The target is a DUF3284 domain-containing protein from Streptobacillus.

Target sequence: MKVKQKINVSAQEFYNFLIENLKHEMKINGKIKEGMKFNVNLKTKTNQIAKSNVEIINLVENSRYTLKYISSLGENIVDYKINELNVDNIEIDYEEIYITKSNFQRYNHIFMEFFYSFFLKRKKKKMLKAVENYLINKRMEKNND

Starting minibinder sequence: DPDFEDDRLPNEDRAEASRELFSNFMDLKDELKKGSGDEKAAAERFIKVVEKFFGEDDDDVKEFAEAVRKLVQ

Every structure and outcome below is a computational prediction, and none has been tested by experiment.

## Variant 1

Problem: The starting design is the first parent, the design to beat. In which direction do R to Q at position 8 and F to M at position 22 push its binding?

Solution: Downward, by prediction, so the parent stays. The binder's loop residue R8 lies against target Y69 and V78 and hydrogen-bonds to N76, while its first-helix F22 touches target N108. The variant cannot be placed reliably on the target, and either the shorter glutamine or the missing aromatic ring could be responsible.

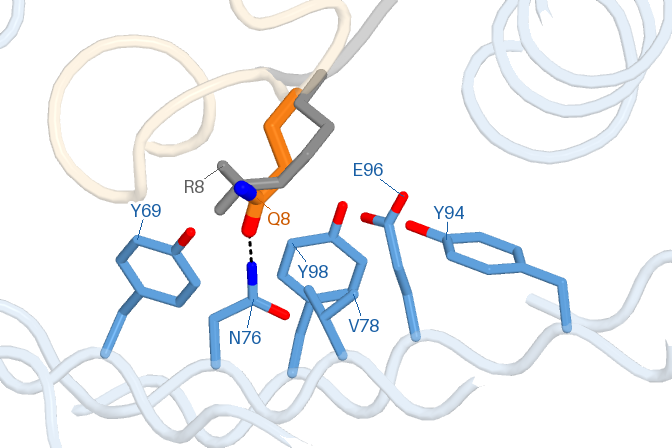
R to Q at position 8 near target Y69, N76 and V78, with the old side chain gray, the new one orange and target residues blue. Only one of the repeated predictions is pictured each time, with dashes for its possible hydrogen bonds; the discussion ignores those that don't recur across predictions.

## Variant 2

Problem: After P to A at position 10 and R to I at position 19, how well does this binder bind?

Solution: Probably about as well as before, according to the prediction, and neither change is kept. Alanine preserves the loop's contact with target L42, and isoleucine preserves the first helix's contact with target F104. These contacts seem to need neither proline's ring nor arginine's charge.

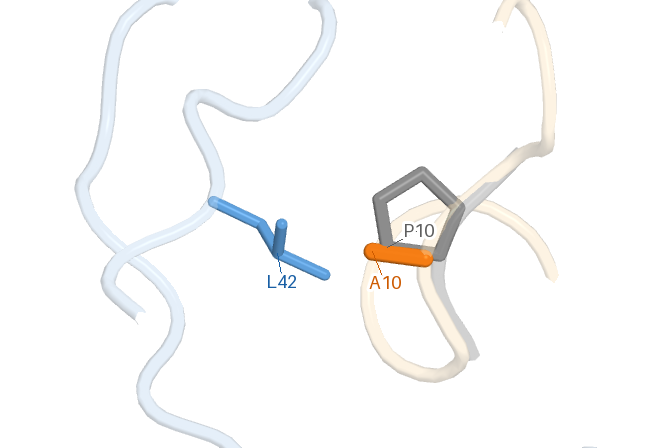
P to A at position 10, beside target L42.

## Variant 3

Problem: Weaker or stronger: the binder with D to Y at position 6 and E to N at position 12?

Solution: Weaker, as modelled, and the parent stands. Its loop residue D6 makes a salt bridge and a backbone hydrogen bond with target K123. Its first-helix E12 touches target A50 and L73 and hydrogen-bonds to S71. Both changes remove a negative charge, but the variant's position is too uncertain to show which contacts suffer.

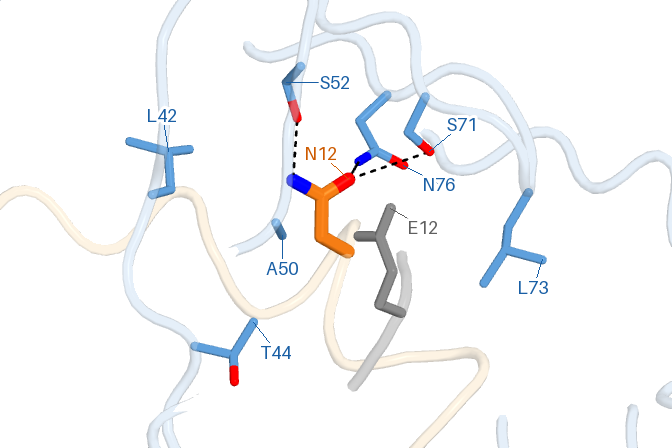
E to N at position 12, near target A50, S71 and L73.

## Variant 4

Problem: Does the variant with D to Y at position 6 and N to D at position 11 retain less affinity than the parent?

Solution: Yes, it is predicted to retain far less, and is dropped. Tyrosine again cannot form the salt bridge to target K123. The parent's N11, which opens the first helix, touches target L73 and hydrogen-bonds to the backbone of G74. Aspartate lacks asparagine's side-chain hydrogen-bond donor, a possible cost, though no dependable structure confirms it.

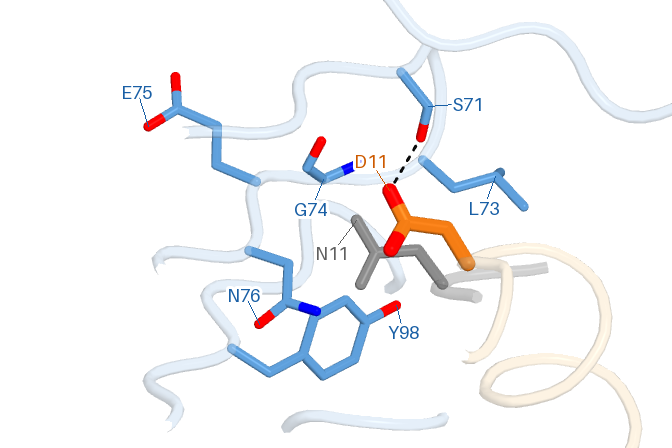
N to D at position 11, near target L73, G74 and E75.

## Variant 5

Problem: You need a binder at least as good as the parent. Does A to P at position 15 with F to L at position 54 clear that bar?

Solution: No, its predicted binding falls far short. The parent's second-helix F54 nestles among target F115, Y116, F119 and L120, a hydrophobic patch that leucine may fill less well. Binder A15 only grazes target L73, but proline could distort the first helix. With no reliable placement for this rejected variant, both explanations remain open.

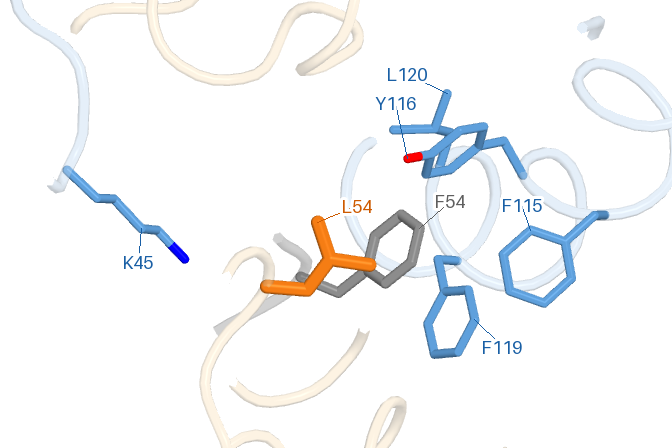
F to L at position 54, among target F115, Y116, F119 and L120.

## Variant 6

Problem: Is S to V at position 18, together with F to I at position 46, favourable or unfavourable for binding?

Solution: Unfavourable in the prediction, so neither is kept. The binder's first-helix S18 meets target F104 and Q105, and its second-helix F46 meets target F115. Both replacements branch close to the backbone, which helices tend to tolerate poorly, and isoleucine gives up an aromatic ring. These are only possible causes, since the variant's binding arrangement is uncertain.

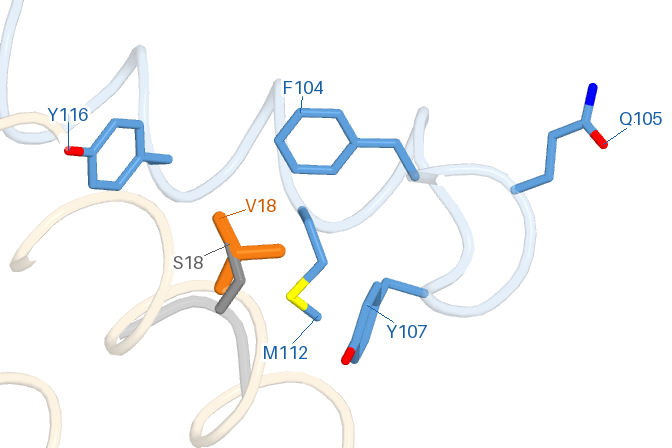
S to V at position 18, near target F104, Q105 and M112.

## Variant 7

Problem: In which direction do L to A at position 9 and K to E at position 52 push binding?

Solution: Downward, as computed, leaving the parent in place. The binder's loop residue L9 rests against target K45 and L120, while second-helix K52 only brushes target K45 and T46. Losing leucine's hydrophobic bulk is a plausible cause, but the changes are not separated and the variant has no trustworthy placement.

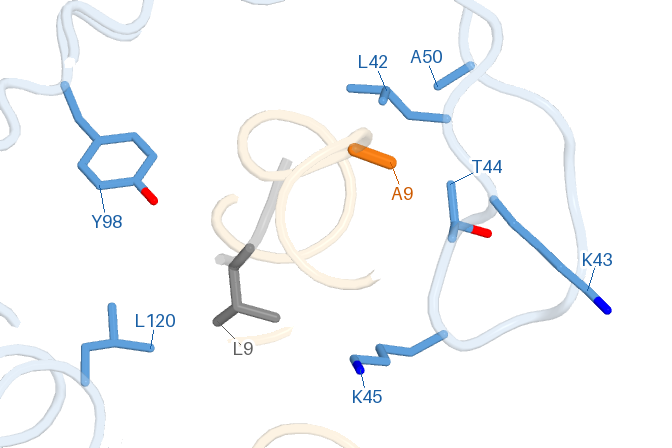
L to A at position 9, laid onto the parent's pose near target K45, Y98 and L120.

## Variant 8

Problem: After S to V at position 18 and F to I at position 53, how well does this binder bind?

Solution: Probably far less well than before, the prediction says, and the parent remains. Valine again replaces the small serine facing target F104 and Q105. In the second helix, isoleucine removes a flat ring that lies against target K45. The new contacts cannot be established, so the size of the drop goes unexplained.

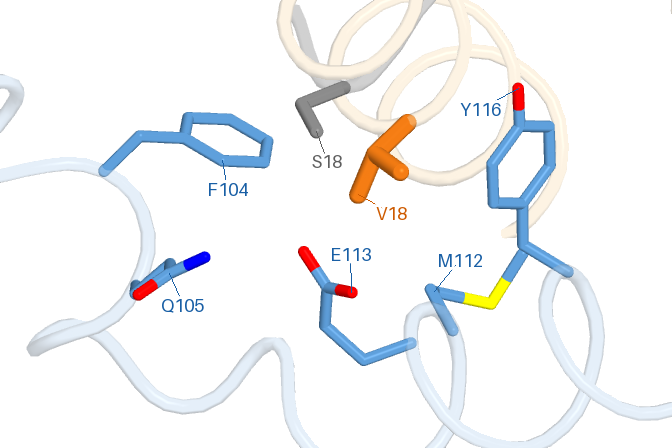
S to V at position 18, with target F104, Q105, M112 and Y116.

## Variant 9

Problem: Weaker or stronger: the binder with F to L at position 4 and P to T at position 10?

Solution: Much stronger, by prediction, and this variant becomes the parent. Both changes lie in the binder's opening loop. F4 touches target F17, L18, N21, Y80 and M127, whereas leucine keeps only F17 and N21. Threonine retains proline's contact with target L42. New hydrogen bonds join binder E5 to target Y69 and, through backbone, binder D6 to target K45. A smaller side chain or a freer backbone may let the loop settle better, but neither change can be credited alone.

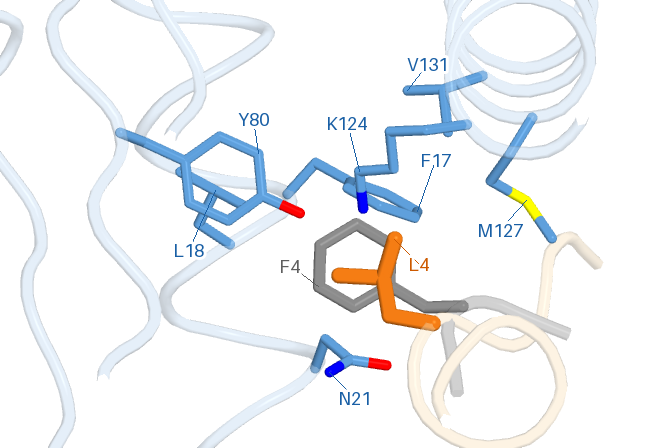
F to L at position 4, near target F17, N21, Y80 and M127.

## Variant 10

Problem: Does the variant with V to Y at position 50 and F to E at position 64 retain less affinity than the new parent?

Solution: Yes, far less is predicted, and it is discarded. In the second helix, tyrosine adds target F115 to valine's contact with F119, but binder F54 loses target F115 and Y116. In the third helix, glutamate gives up phenylalanine's contact with target F119. Crowding by tyrosine, a charge beside this hydrophobic surface, or both may be to blame.

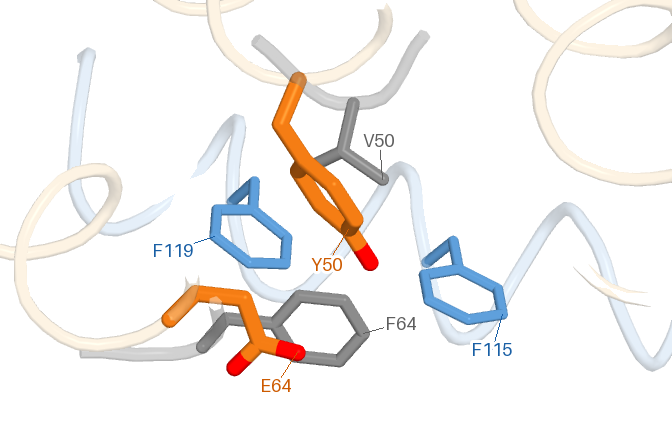
V to Y at position 50 and F to E at position 64, beside target F115 and F119.

## Variant 11

Problem: Does D to A at position 7 with N to P at position 11 give a binder at least as good as the parent?

Solution: Yes, it roughly matches the parent's predicted binding, without replacing it. In the loop, alanine keeps target K123 and K124 but loses M127. Proline trades asparagine's hydrogen bonds to target S71 and G74 for packing against L73, G74 and E75. Proline often suits the start of a helix, and a salt bridge gained between binder D6 and target K123 may also compensate.

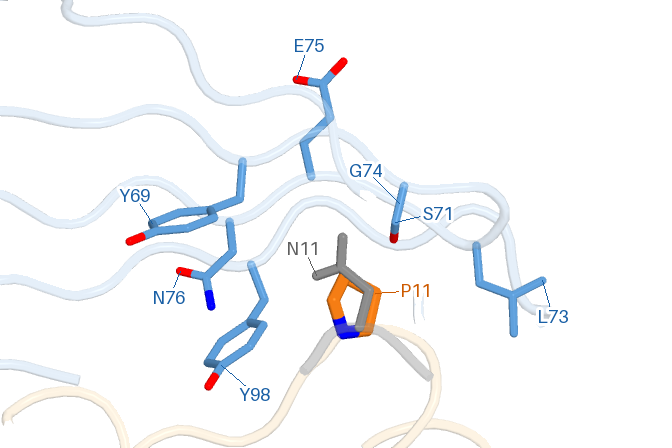
N to P at position 11, near target S71, L73, G74 and E75.

## Variant 12

Problem: Is L to I at position 4, together with A to I at position 17, favourable or unfavourable for binding?

Solution: Strongly unfavourable, as modelled, so the parent stays. At loop position 4, isoleucine keeps target F17 and exchanges N21 for Y80. At position 17 in the first helix, where alanine hardly reaches target M112, isoleucine presses against M112 and Y116. These contacts do not explain the large loss: added packing need not mean a better fit.

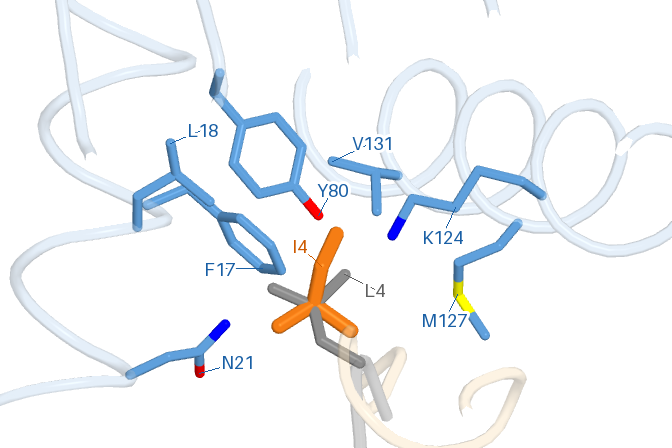
L to I at position 4, near target F17, N21 and Y80.

## Variant 13

Problem: In which direction do E to R at position 5 and K to T at position 52 push binding?

Solution: Upward, in the prediction, and both are carried into a new parent. Loop position 5 lies against target E25, so arginine replaces a like charge with an opposite one. In the second helix, threonine settles against target K45, which lysine only skims. Either change may relieve repulsion. Binder L4 also gains target M127, and hydrogen bonds link binder D6 and R8 to target K123 and Y69, respectively.

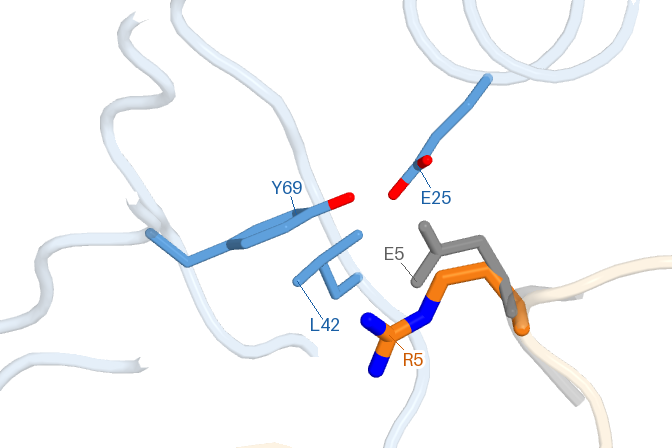
E to R at position 5, near target E25, L42 and Y69.

## Variant 14

Problem: After D to G at position 1 and R to F at position 14, how well does this binder bind?

Solution: It is expected to bind about as well as before, and the parent is retained. Glycine at the binder's tip nearly loses target Y134. First-helix R14 forms a salt bridge with target E96 and a hydrogen bond with Y98. Phenylalanine can make neither, but keeps the packing against target Y98 and Y116 and adds H109 and M112, perhaps an even trade.

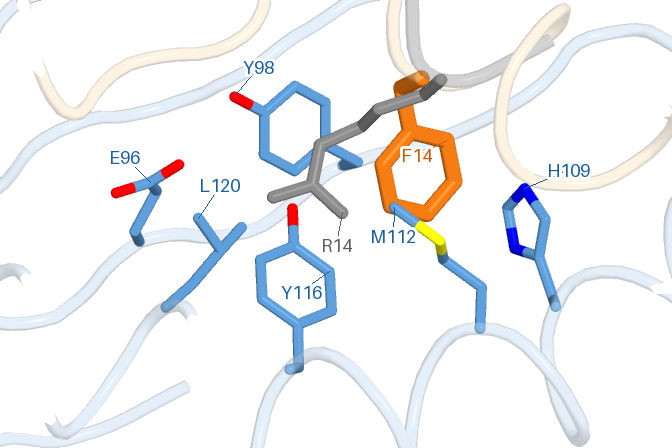
R to F at position 14, among target E96, Y98, M112 and Y116.

## Variant 15

Problem: Weaker or stronger: the binder with R to T at position 8 and F to Y at position 22?

Solution: Weaker, as computed, and it is set aside. The parent's R8 reaches from the loop to hydrogen-bond with target Y69 and N76, touch V78 and form a salt bridge with E96. Short threonine scarcely meets the target. Tyrosine in the first helix keeps target F104, N108 and F111, losing Y107. The contacts point toward position 8, although this pair alone cannot prove it.

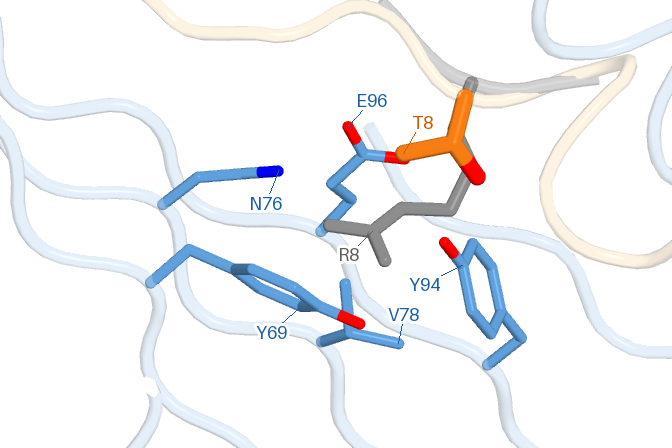
R to T at position 8, near target Y69, N76, V78 and E96.

## Variant 16

Problem: Does the variant with R to T at position 8 and S to T at position 18 retain less affinity than the parent?

Solution: Yes, it is predicted to retain less, and is not kept. At position 18, threonine preserves serine's contact with target M112, adds F104 and hydrogen-bonds to Q105. Any benefit there seems too small to offset losing arginine's network at position 8.

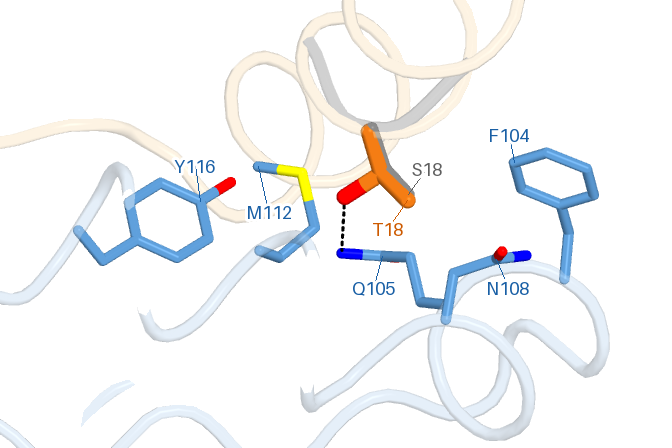
S to T at position 18, near target F104, Q105 and M112.

## Variant 17

Problem: The bar is to bind at least as well as the parent. Does R to T at position 8 with R to F at position 14 clear it?

Solution: No, it falls short in the prediction, and the parent holds. Phenylalanine lies against target Y98, F104 and Y116, threonine makes only glancing contacts, and both salt bridges to target E96 disappear. Phenylalanine is tolerated in variant 14, while every variant with T8 fares worse, which suggests that losing R8 is the main cost.

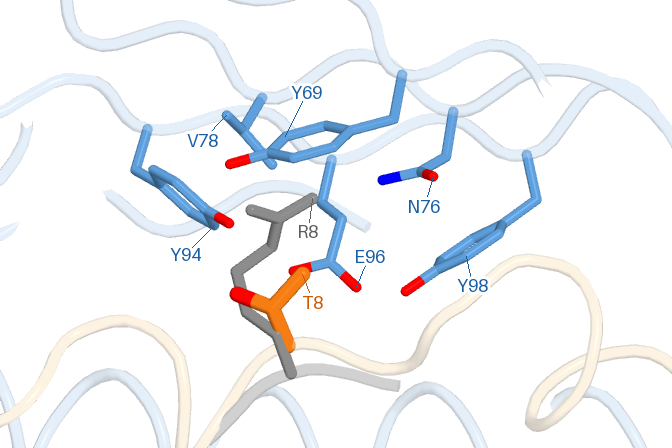
R to T at position 8, with target Y69, N76, E96 and Y98.

## Variant 18

Problem: Is R to Q at position 14, together with D to G at position 59, favourable or unfavourable for binding?

Solution: Unfavourable, by prediction, so neither is adopted. Glutamine still touches target Y98 and Y116 and hydrogen-bonds to Y116, but target E96 loses its salt bridges to both binder positions 14 and 8. Unlike phenylalanine, glutamine offers little hydrophobic surface in exchange. Position 59 only skirts target K126 either way, though glycine might loosen the third helix.

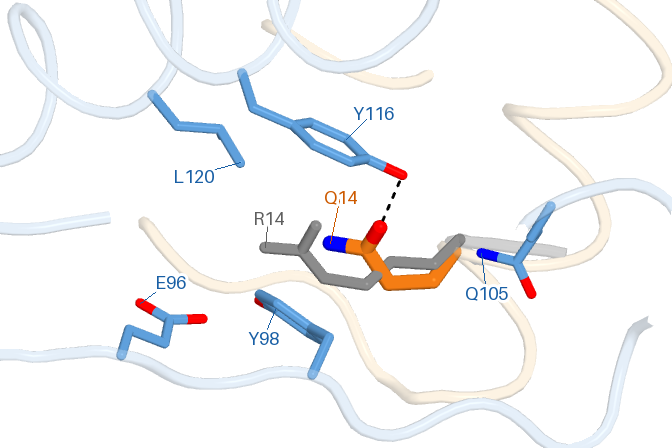
R to Q at position 14, near target E96, Y98 and Y116.

## What the target wants

The best design is variant 13, predicted to bind far better than the start. It carries F to L at position 4, E to R at position 5, P to T at position 10 and K to T at position 52.

Final sequence: DPDLRDDRLTNEDRAEASRELFSNFMDLKDELKKGSGDEKAAAERFIKVVETFFGEDDDDVKEFAEAVRKLVQ

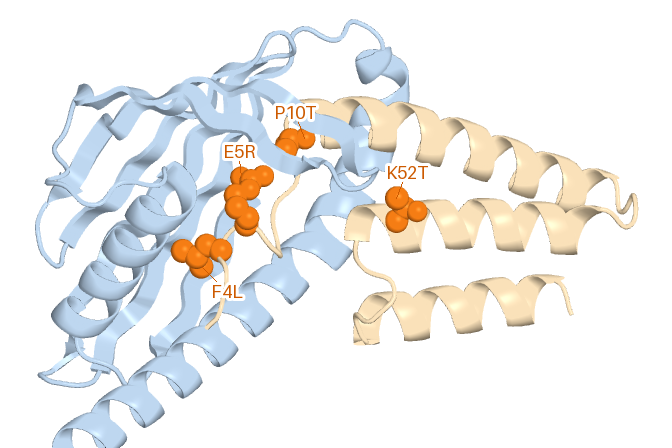
The whole final complex, with the target pale blue, the binder pale orange and the side chains that differ from the start as orange spheres.

In the binder's opening loop, the predictions favor a long, positive side chain at position 8, where arginine reaches target Y69, N76 and E96. They also favor leucine at position 4 against target F17, paired with threonine at position 10, and keeping the binder's acidic D6 and hydrophobic L9. Binder R5 and T52 together avoid like charges beside target E25 and K45.

Along the helices, the predictions favor hydrophobic cover for target F111, F115, Y116 and F119, supplied chiefly by aromatic residues at binder positions 22, 46, 54 and 64 and a compact valine at 50. Position 14 appears to accept either arginine's polar bonds or phenylalanine's packing.

Because the changes come in pairs, most warnings about single positions are inferences. The predictions argue against shortening binder R8, placing proline at 15, putting branched side chains at 17 or 18, removing the rings at 53 or 54, and bringing extra bulk or charge to the patch around target F115 and F119.